# Reading a nanobody interface on a SAVED-domain protein

The target is a Pseudomonadaceae protein containing a SAVED (SMODS-associated and fused to various effectors) domain. Its site is a largely helical surface that mixes nonpolar and charged side chains.

Target sequence: MKTEPVINLTKFKVTPELASFGVHDLSNWKEFQEIRSLLYYPDPPNREQIAQRVERLTAIALREAKKTGSTQVLVSCPPWMLSPLCKELLYLNMQPVVTFTKSNNDKGVTVISLVNAA

Starting nanobody: EVQLVESGGGLVQPGRSLTLSCAASGSTSSTNIMGWYRQAPGKQRELVAAIVGDVTYYADSVKGRFTISRDNAKNSIYLQMNSLRPEDTALYYCARPDWSDFGQLYWGQGTQVTVSS

The predicted pose of the binder on its target:
């Protein structure tokens, strides 16, 4: 079985659980900090805001892919970003993935697998 | 409606150079041209080079020979192709996402590059 590296393009640091699926944090700490603001919408978004942020997230992912050789990208974003972000990543030969989780009652959630987001 | 116009293709001998240009025109004031793709007869379209923000990408088959660049003032991207080989023969397209169509990639008409003795 192959363990392909997966770029963490989410606002959360990689846990040991996610690391077991091959997920790794960005090598550039400033770009990691930027992701929080790129994913945060306190007000209804407009098209230009979504487009600019999708472009920037894609650039961050592409830069990390050049460094690591990774072709998979873990995404977690508001619904209005998901389709355009996944399309741009796919056009650049990067596969967006998301977590599949199961609830453990009051003990939280467990990541079961990564699945293709598009 | 935004239109993408490729130019600069032609017939050249192996080892020579060409520069391709892609300009966006039309009603939109902001156009994010993603990069260059090519399709040889009977083959699938492949990503050749991309520029997203300040990040560039090159397919392994063209690294060191091709250079992508962007001129934001002209809303254009360029592909400098050096040391051309017969296997570089293809129809070259530039492409961009269309945000009115959920980020679907739209193509220009393409410009033919033929590398032959």
């Amino acid at each position: 079985m192959k363990t392909e590296p997966v770029i963490n393009l989410t606002k959360f640091k990689v846990t040991p659980e996610l690391a077991s699926f091959g997920v790794h944090d960005l090598s550039n700490w400033k770009e990691f900090q930027e992701i929080r603001s790129l994913l945060y919408y306190p007000d209804p978004p407009n098209r230009e805001q979504i487009a600019q942020r999708v472009e920037r997230l894609t650039a961050i992912a592409l830069r990390e892919a050049k460094k690591t050789g990774s072709t998979q990208v873990l995404v977690s974003c508001p619904p209005w970003m998901l389709s355009p972000l996944c399309k741009e990543l796919l056009y650049l030969n990067m596969q967006p993935v998301v977590t599949f989780t199961k609830s453990n009652n009051d003990k939280g959630v467990t990541v079961i697998s990564l699945v293709n987001a598009a | 409606e935004v239109q993408l116009v490729e130019s600069g293709g032609g017939l050249v001998q192996p080892g020579r150079s060409l520069t391709l240009s892609c300009a966006a025109s039309g009603s939109t004031s902001s156009t994010n041209i993603m990069g260059w793709y090519r399709q040889a007869p009977g083959k699938q379209r492949e990503l050749v080079a991309a520029i997203v923000g300040d990040v560039t990408y090159y397919a392994d088959s063209v690294k060191g020979r091709f250079t992508i660049s962007r001129d934001n003032a002209k809303n254009s991207i360029y592909l400098q192709m050096n040391s051309l080989r017969p296997e570089d023969t293809a129809l070259y397209y530039c492409a961009r996402p269309d945000w009115s169509d959920f980020g679907q990639l739209y193509w220009g008409q393409g410009t033919q590059v033929t590398v032959s003795s």

Every structure here is computed, and each binding outcome is inferred from those models rather than measured. Numbering is sequential along each chain, not by an antibody scheme. Each mutant is made from and compared with the parent, the best design so far. Replaced residues belong to the binder, and the partners they touch belong to the target.

## CDR2 and its neighbouring loops

What follows from isoleucine in place of Val52 and tyrosine in place of Trp99? In CDR2, Val52 rests against target Thr58, Ala59, Leu62 and Leu92; in CDR3, Trp99 covers Ala51, Val54, Pro84 and Glu88.

Prediction: The modelled interface deteriorates sharply, and no reliable pose emerges. Either replacement could disturb the fit.

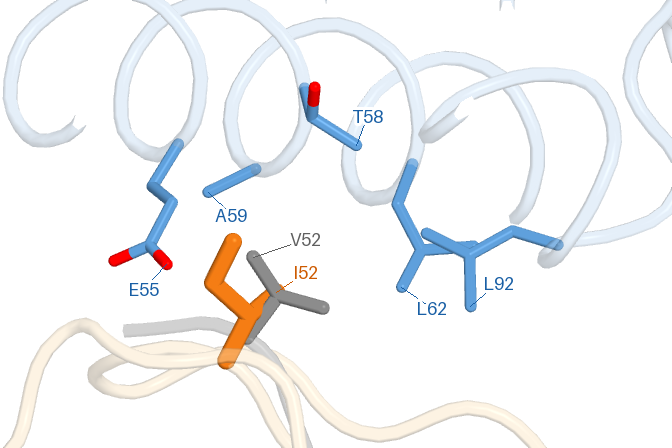
Isoleucine in place of Val52 near target Thr58, Leu62 and Leu92, with the old side chain gray, the new orange and target residues blue. Here and below, any dashes link polar atoms that lie close in one sampled model; some don't hold up in repeat predictions, and the text doesn't count them.

How does a mutant fare with tyrosine in place of that same Val52 and valine in place of Leu105, a CDR3 partner of target Tyr91?

Prediction: Computed binding is far weaker, with the binder's placement uncertain. Tyrosine may be too bulky, though its effect is not isolated.

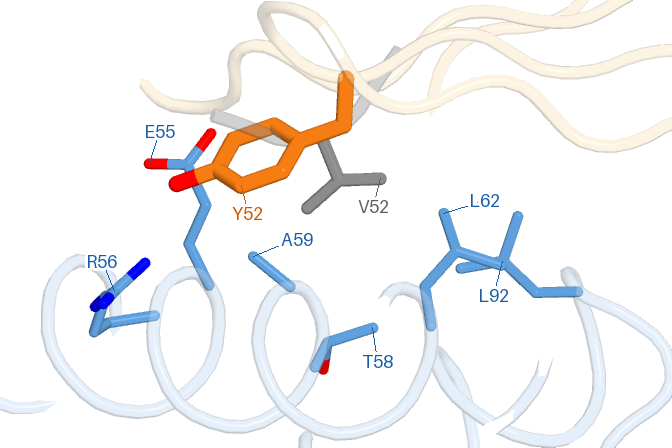
Tyrosine in place of Val52, near target Ala59, Leu62 and Leu92.

What about glycine in place of Asn32, a CDR1 residue lying against target Glu55?

Prediction: Modelled affinity increases, and this mutant becomes the parent. The glycine backbone hydrogen-bonds to Glu55, binder Thr31 reaches Ala51, and binder Ile33 meets Tyr91 and Leu92, although CDR3 loses contacts with Lys87 and Glu88. Removing the side chain probably lets CDR1 settle closer.

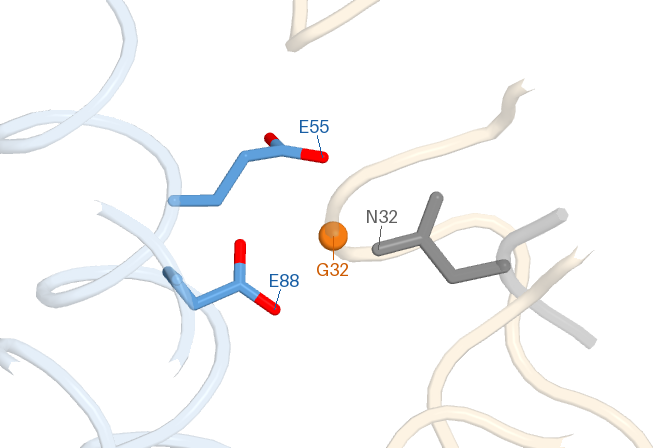
Glycine in place of Asn32 near target Glu55 and Glu88, with the old binder overlaid on the new pose.

What happens with tryptophan in place of Val52, beside target Leu62 and Leu92, and methionine in place of Trp99, over Val54 and Pro84?

Prediction: The pair is predicted to be very harmful, yielding no dependable pose. Crowding at position 52 and loss of the broad ring at 99 are both plausible causes.

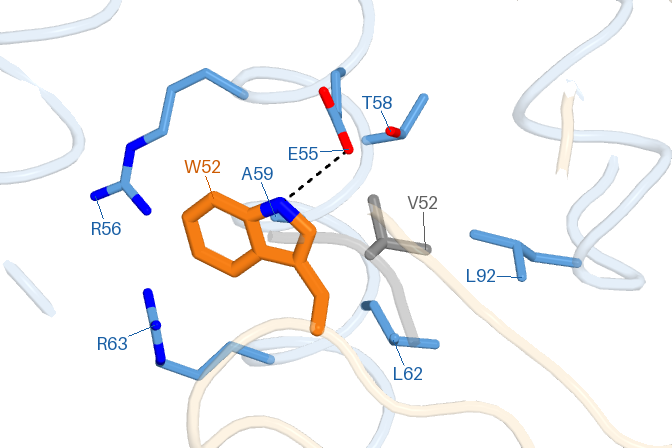
Tryptophan in place of Val52, near target Thr58, Leu62 and Leu92.

## Around target Glu88, Tyr91 and Leu92

Binder Ile33 in CDR1 touches target Glu88, Tyr91 and Leu92. What does alanine in its place do?

Prediction: Expected affinity decreases steeply. Alanine still touches Tyr91 and Leu92, and its backbone bonds to Glu88, but binder Val52 loses Leu62 and binder Leu105 loses its bond to Tyr91. Isoleucine's nonpolar bulk seems to help seat the other loops.

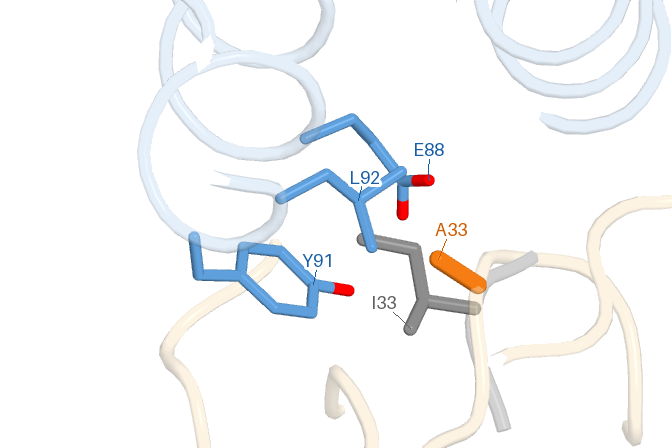
Alanine in place of Ile33, beside target Glu88, Tyr91 and Leu92.

What comes of lysine in place of Tyr57, which contacts target Leu62 from CDR2, and threonine in place of Pro97, which grazes Glu88 from CDR3?

Prediction: The modelled interface improves, and both replacements enter the parent. Lysine keeps the Leu62 contact and hydrogen-bonds to the Leu92 backbone, threonine bonds to Glu88, and binder Phe102 regains its backbone bond to Lys87. Both new donors appear to find suitable oxygens, so neither earns sole credit.

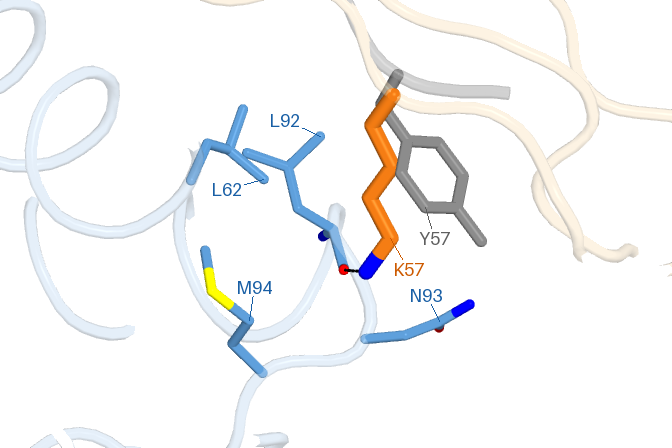
Lysine in place of Tyr57, near target Leu62, Leu92, Asn93 and Met94.

## The charged rim and the CDR3 patch

Binder Gly53 in CDR2 only brushes target Glu55. What does glutamate in its place change?

Prediction: Computed binding is about the same, so the parent stays. A salt bridge forms with target Arg56, perhaps offset by repulsion from Glu55 and by binder Val52 losing Leu62 and Leu92.

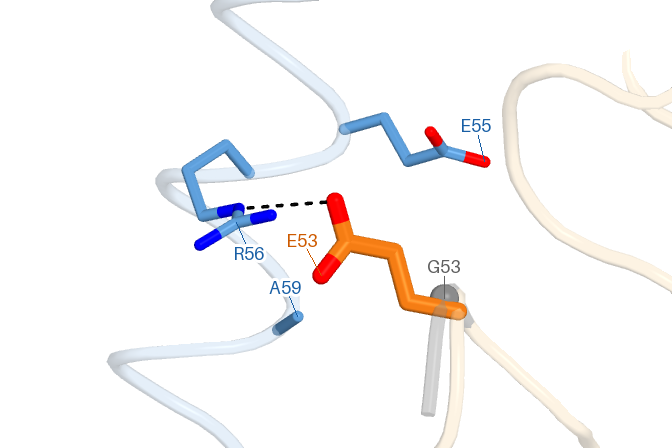
Glutamate in place of Gly53, beside target Glu55, Arg56 and Ala59.

How about leucine in place of Ile33, on target Glu88, Tyr91 and Leu92, with tyrosine in place of Trp99, on Ala51, Val54, Pro84 and Glu88?

Prediction: This mutant is predicted to weaken binding. Leucine misses Tyr91, and tyrosine retains only Ala51. Shape apparently matters even within a chemical family.

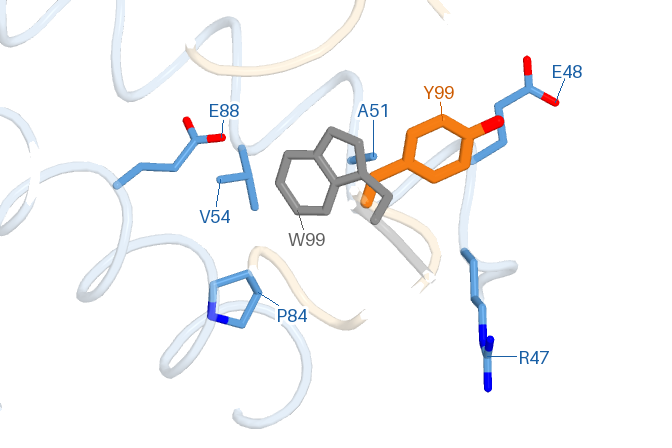
Tyrosine in place of Trp99, near target Ala51, Val54, Pro84 and Glu88.

What if glutamate in place of Gly53, near target Glu55, accompanies arginine in place of Gln104, a CDR3 residue hydrogen-bonded to Tyr91?

Prediction: Modelled affinity hardly moves, and neither replacement is kept. Glutamate again bridges to target Arg56, while arginine drops the Tyr91 bond and approaches the like-charged Lys87. Gains and losses may cancel.

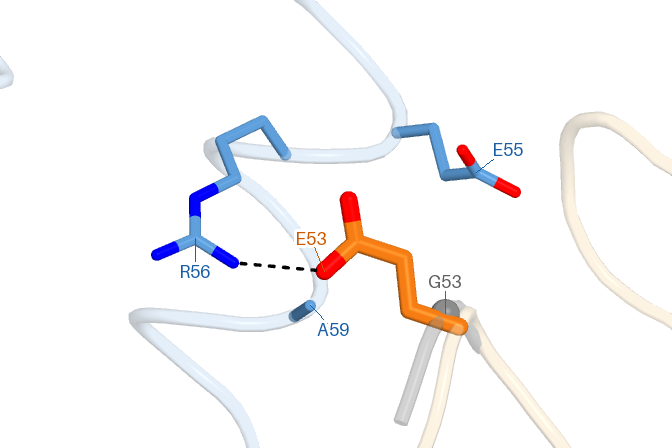
Glutamate in place of Gly53, with target Glu55, Arg56 and Ala59.

What results from threonine in place of both Asp54, salt-bridged to target Arg63, and Asp101, which skims Lys87 from CDR3?

Prediction: The pair is predicted to be harmless but is not adopted. Position 54 loses steady contact and position 101 stays marginal, suggesting that the salt bridge contributes little.

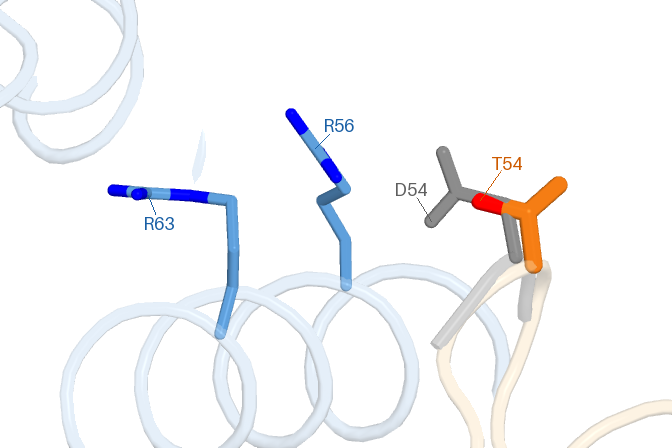
Threonine in place of Asp54, near target Arg56 and Arg63.

Binder Lys57 engages target Leu62 and Leu92, while Gly103 in CDR3 lightly touches Lys87, Glu88 and Tyr91. What follows from aspartate in place of Lys57 and arginine in place of Gly103?

Prediction: Expected binding is much weaker. Aspartate cannot donate the bond to the Leu92 backbone. Arginine pairs with Glu88 but may displace its neighbours, since binder Thr31 loses Ala51 and binder Gln104 loses its Tyr91 bond.

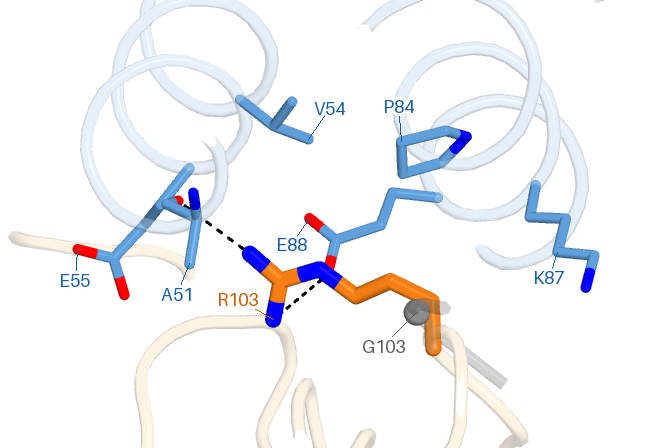
Arginine in place of Gly103, near target Ala51, Pro84 and Glu88.

## CDR1 and CDR3 around target Glu55 and Glu88

How does the binder respond to serine in place of Gly32, backbone-bonded to target Glu55, and leucine in place of Gly103, which grazes Glu88?

Prediction: The modelled interface deteriorates. Leucine reaches Pro84 and serine bonds to Glu88, but binder Thr97 loses its own Glu88 bond and binder Thr31 leaves Ala51 and Glu55. The added side chains probably shift the loops.

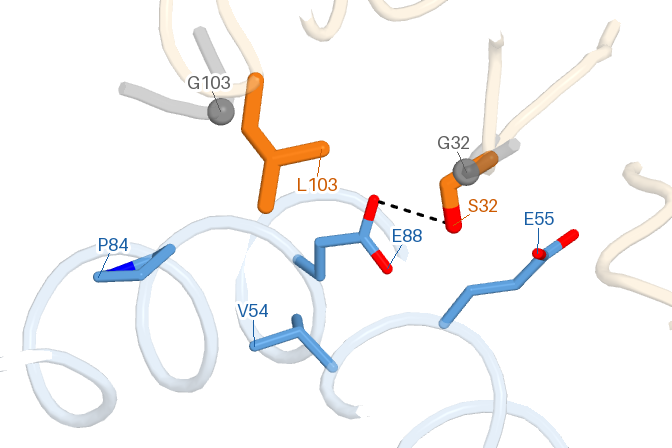
Leucine in place of Gly103 and serine in place of Gly32, near target Glu55, Pro84 and Glu88.

What about leucine in place of Thr31, against target Ala51 and Glu55, and arginine in place of Phe102, backbone-bonded to Lys87?

Prediction: Computed affinity is essentially unchanged, and the parent remains. Leucine adds contact with target Gln52. Arginine preserves the Lys87 bond, presumably because it depends only on the backbone.

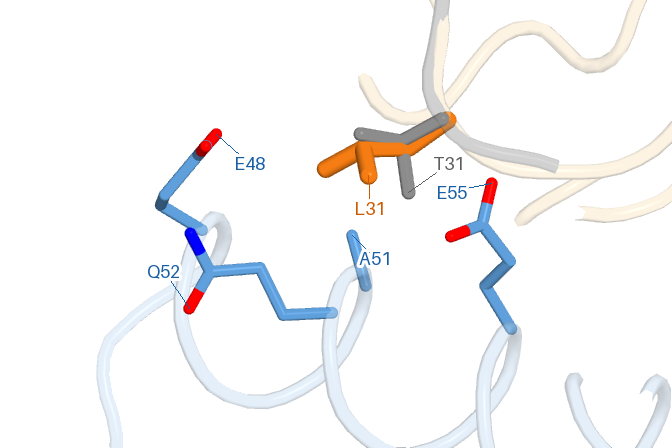
Leucine in place of Thr31, beside target Ala51, Gln52 and Glu55.

What happens with asparagine in place of Gly32 and lysine in place of Gln104, residues bonded to target Glu55 and Tyr91 respectively?

Prediction: Modelled binding is weaker. Lysine scarcely reaches Tyr91. Asparagine, like serine, bonds to Glu88 while binder Thr97 loses that bond and binder Thr31 loses its contacts, again suggesting that position 32 is best without a side chain.

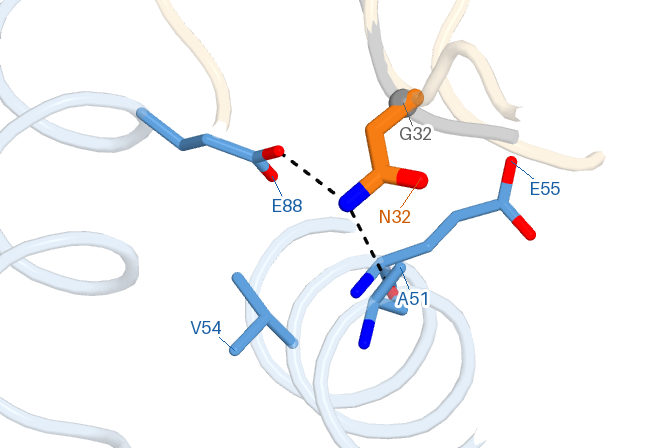
Asparagine in place of Gly32, near target Ala51, Glu55 and Glu88.

## In and around the target's leucine patch

What comes of glycine in place of Lys57, which engages target Leu62 and Leu92, and tyrosine in place of Gln104, the partner of Tyr91?

Prediction: Expected affinity decreases. Both positions lose their hydrogen bonds and keep only faint contact. Since an earlier mutant tolerates losing Gln104, removal of lysine is the likelier cause.

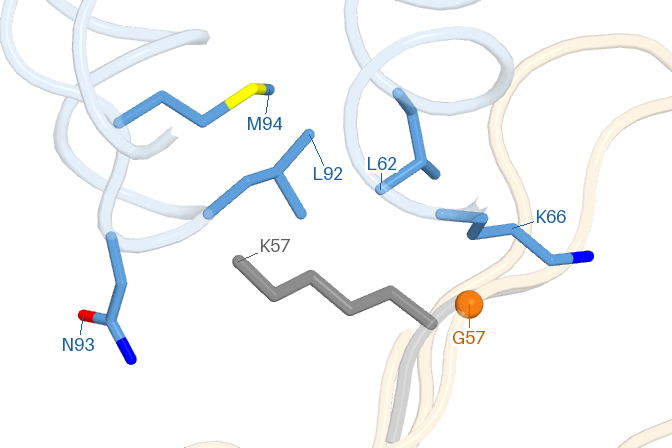
Glycine in place of Lys57, near target Leu62, Lys66 and Leu92.

Binder Val52 sits among target Thr58, Ala59, Leu62 and Leu92. What does glutamine in its place do alone?

Prediction: It is predicted to weaken binding greatly, leaving no trustworthy pose. A longer, polar side chain probably fits poorly in this compact, mostly nonpolar space.

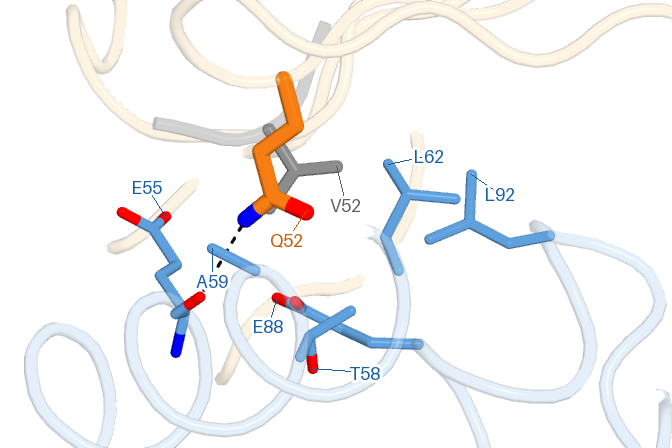
Glutamine in place of Val52, near target Thr58, Ala59, Leu62 and Leu92.

How does a mutant fare with arginine in place of Ile33, on target Glu88, Tyr91 and Leu92, and isoleucine in place of Gly103, which brushes the same helix?

Prediction: The modelled interface deteriorates severely. Arginine forms a salt bridge with Glu88 but abandons Tyr91. Isoleucine meets Ala51, Pro84 and Glu88, possibly crowding binder Trp99, which loses Val54.

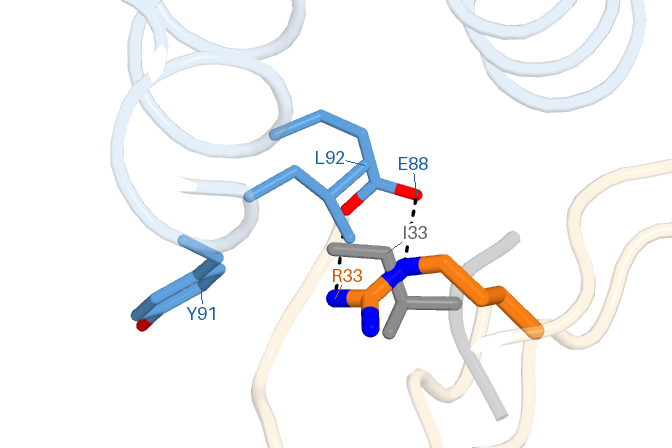
Arginine in place of Ile33, beside target Glu88, Tyr91 and Leu92.

What results from tryptophan in place of Val55, a CDR2 contact for target Ala59, Leu62 and Arg63, and valine in place of Phe102, backbone-bonded to Lys87?

Prediction: The pair is predicted to be harmful. Tryptophan loses Ala59, perhaps through its bulk. Valine moves onto Ala51, Val54 and Pro84, where it may compete with binder Trp99.

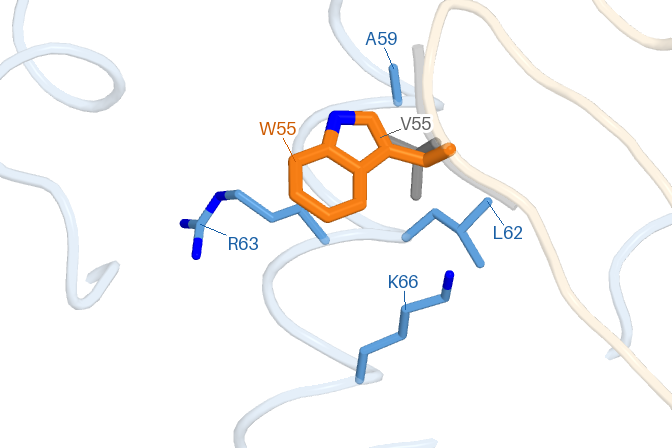
Tryptophan in place of Val55, near target Ala59, Leu62 and Arg63.

What about valine in place of Met34, a CDR1 residue without steady target contact in the parent?

Prediction: Computed binding stays about level, and the replacement is not kept. Valine also makes no lasting contact, which probably explains the tolerance.

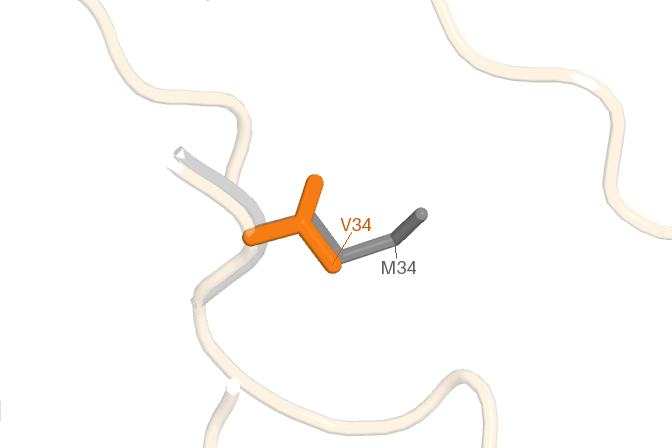
Valine in place of Met34, with no target residue close enough to draw.

## What this target wants from a binder

The best design carries glycine in place of Asn32, lysine in place of Tyr57 and threonine in place of Pro97. Its predicted binding is far stronger than the starting nanobody's, and its interface is modelled with confidence.

Final nanobody: EVQLVESGGGLVQPGRSLTLSCAASGSTSSTGIMGWYRQAPGKQRELVAAIVGDVTKYADSVKGRFTISRDNAKNSIYLQMNSLRPEDTALYYCARTDWSDFGQLYWGQGTQVTVSS

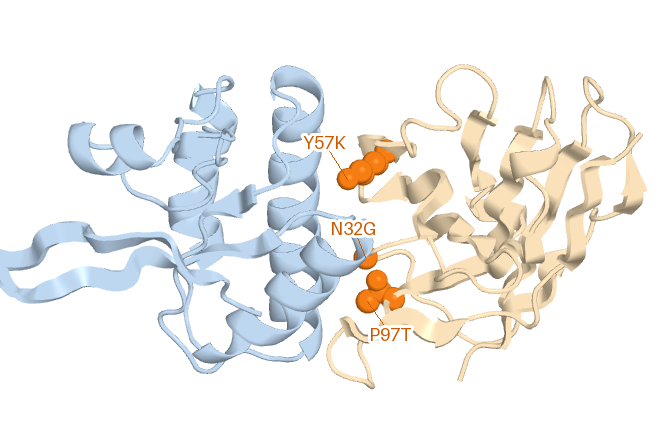
The final complex, with the target pale blue, the binder pale orange and side chains that differ from the start as orange spheres.

The predictions favor closely fitted nonpolar side chains around target Leu62, Tyr91 and Leu92, with CDR1 close against Glu55. Single replacements give the clearest evidence: the binder does best with compact valine at 52, isoleucine's bulk at 33 and glycine at 32.

Paired replacements suggest, less firmly, keeping binder Trp99 as a broad ring over target Val54 and Pro84, and keeping binder Val55 and Gly103 small. They also favor hydrogen-bond donors at binder positions 57 and 97, facing the target's Leu92 backbone and Glu88. Binder positions 31, 34, 53, 54 and 101 tolerate the replacements tried.

The models argue against enlarging position 52, trimming position 33 or adding side chains at 32 and 103. They also discourage trading fit for charge pairing, since no mutant whose replacement forms a new salt bridge is predicted to bind more strongly than its parent.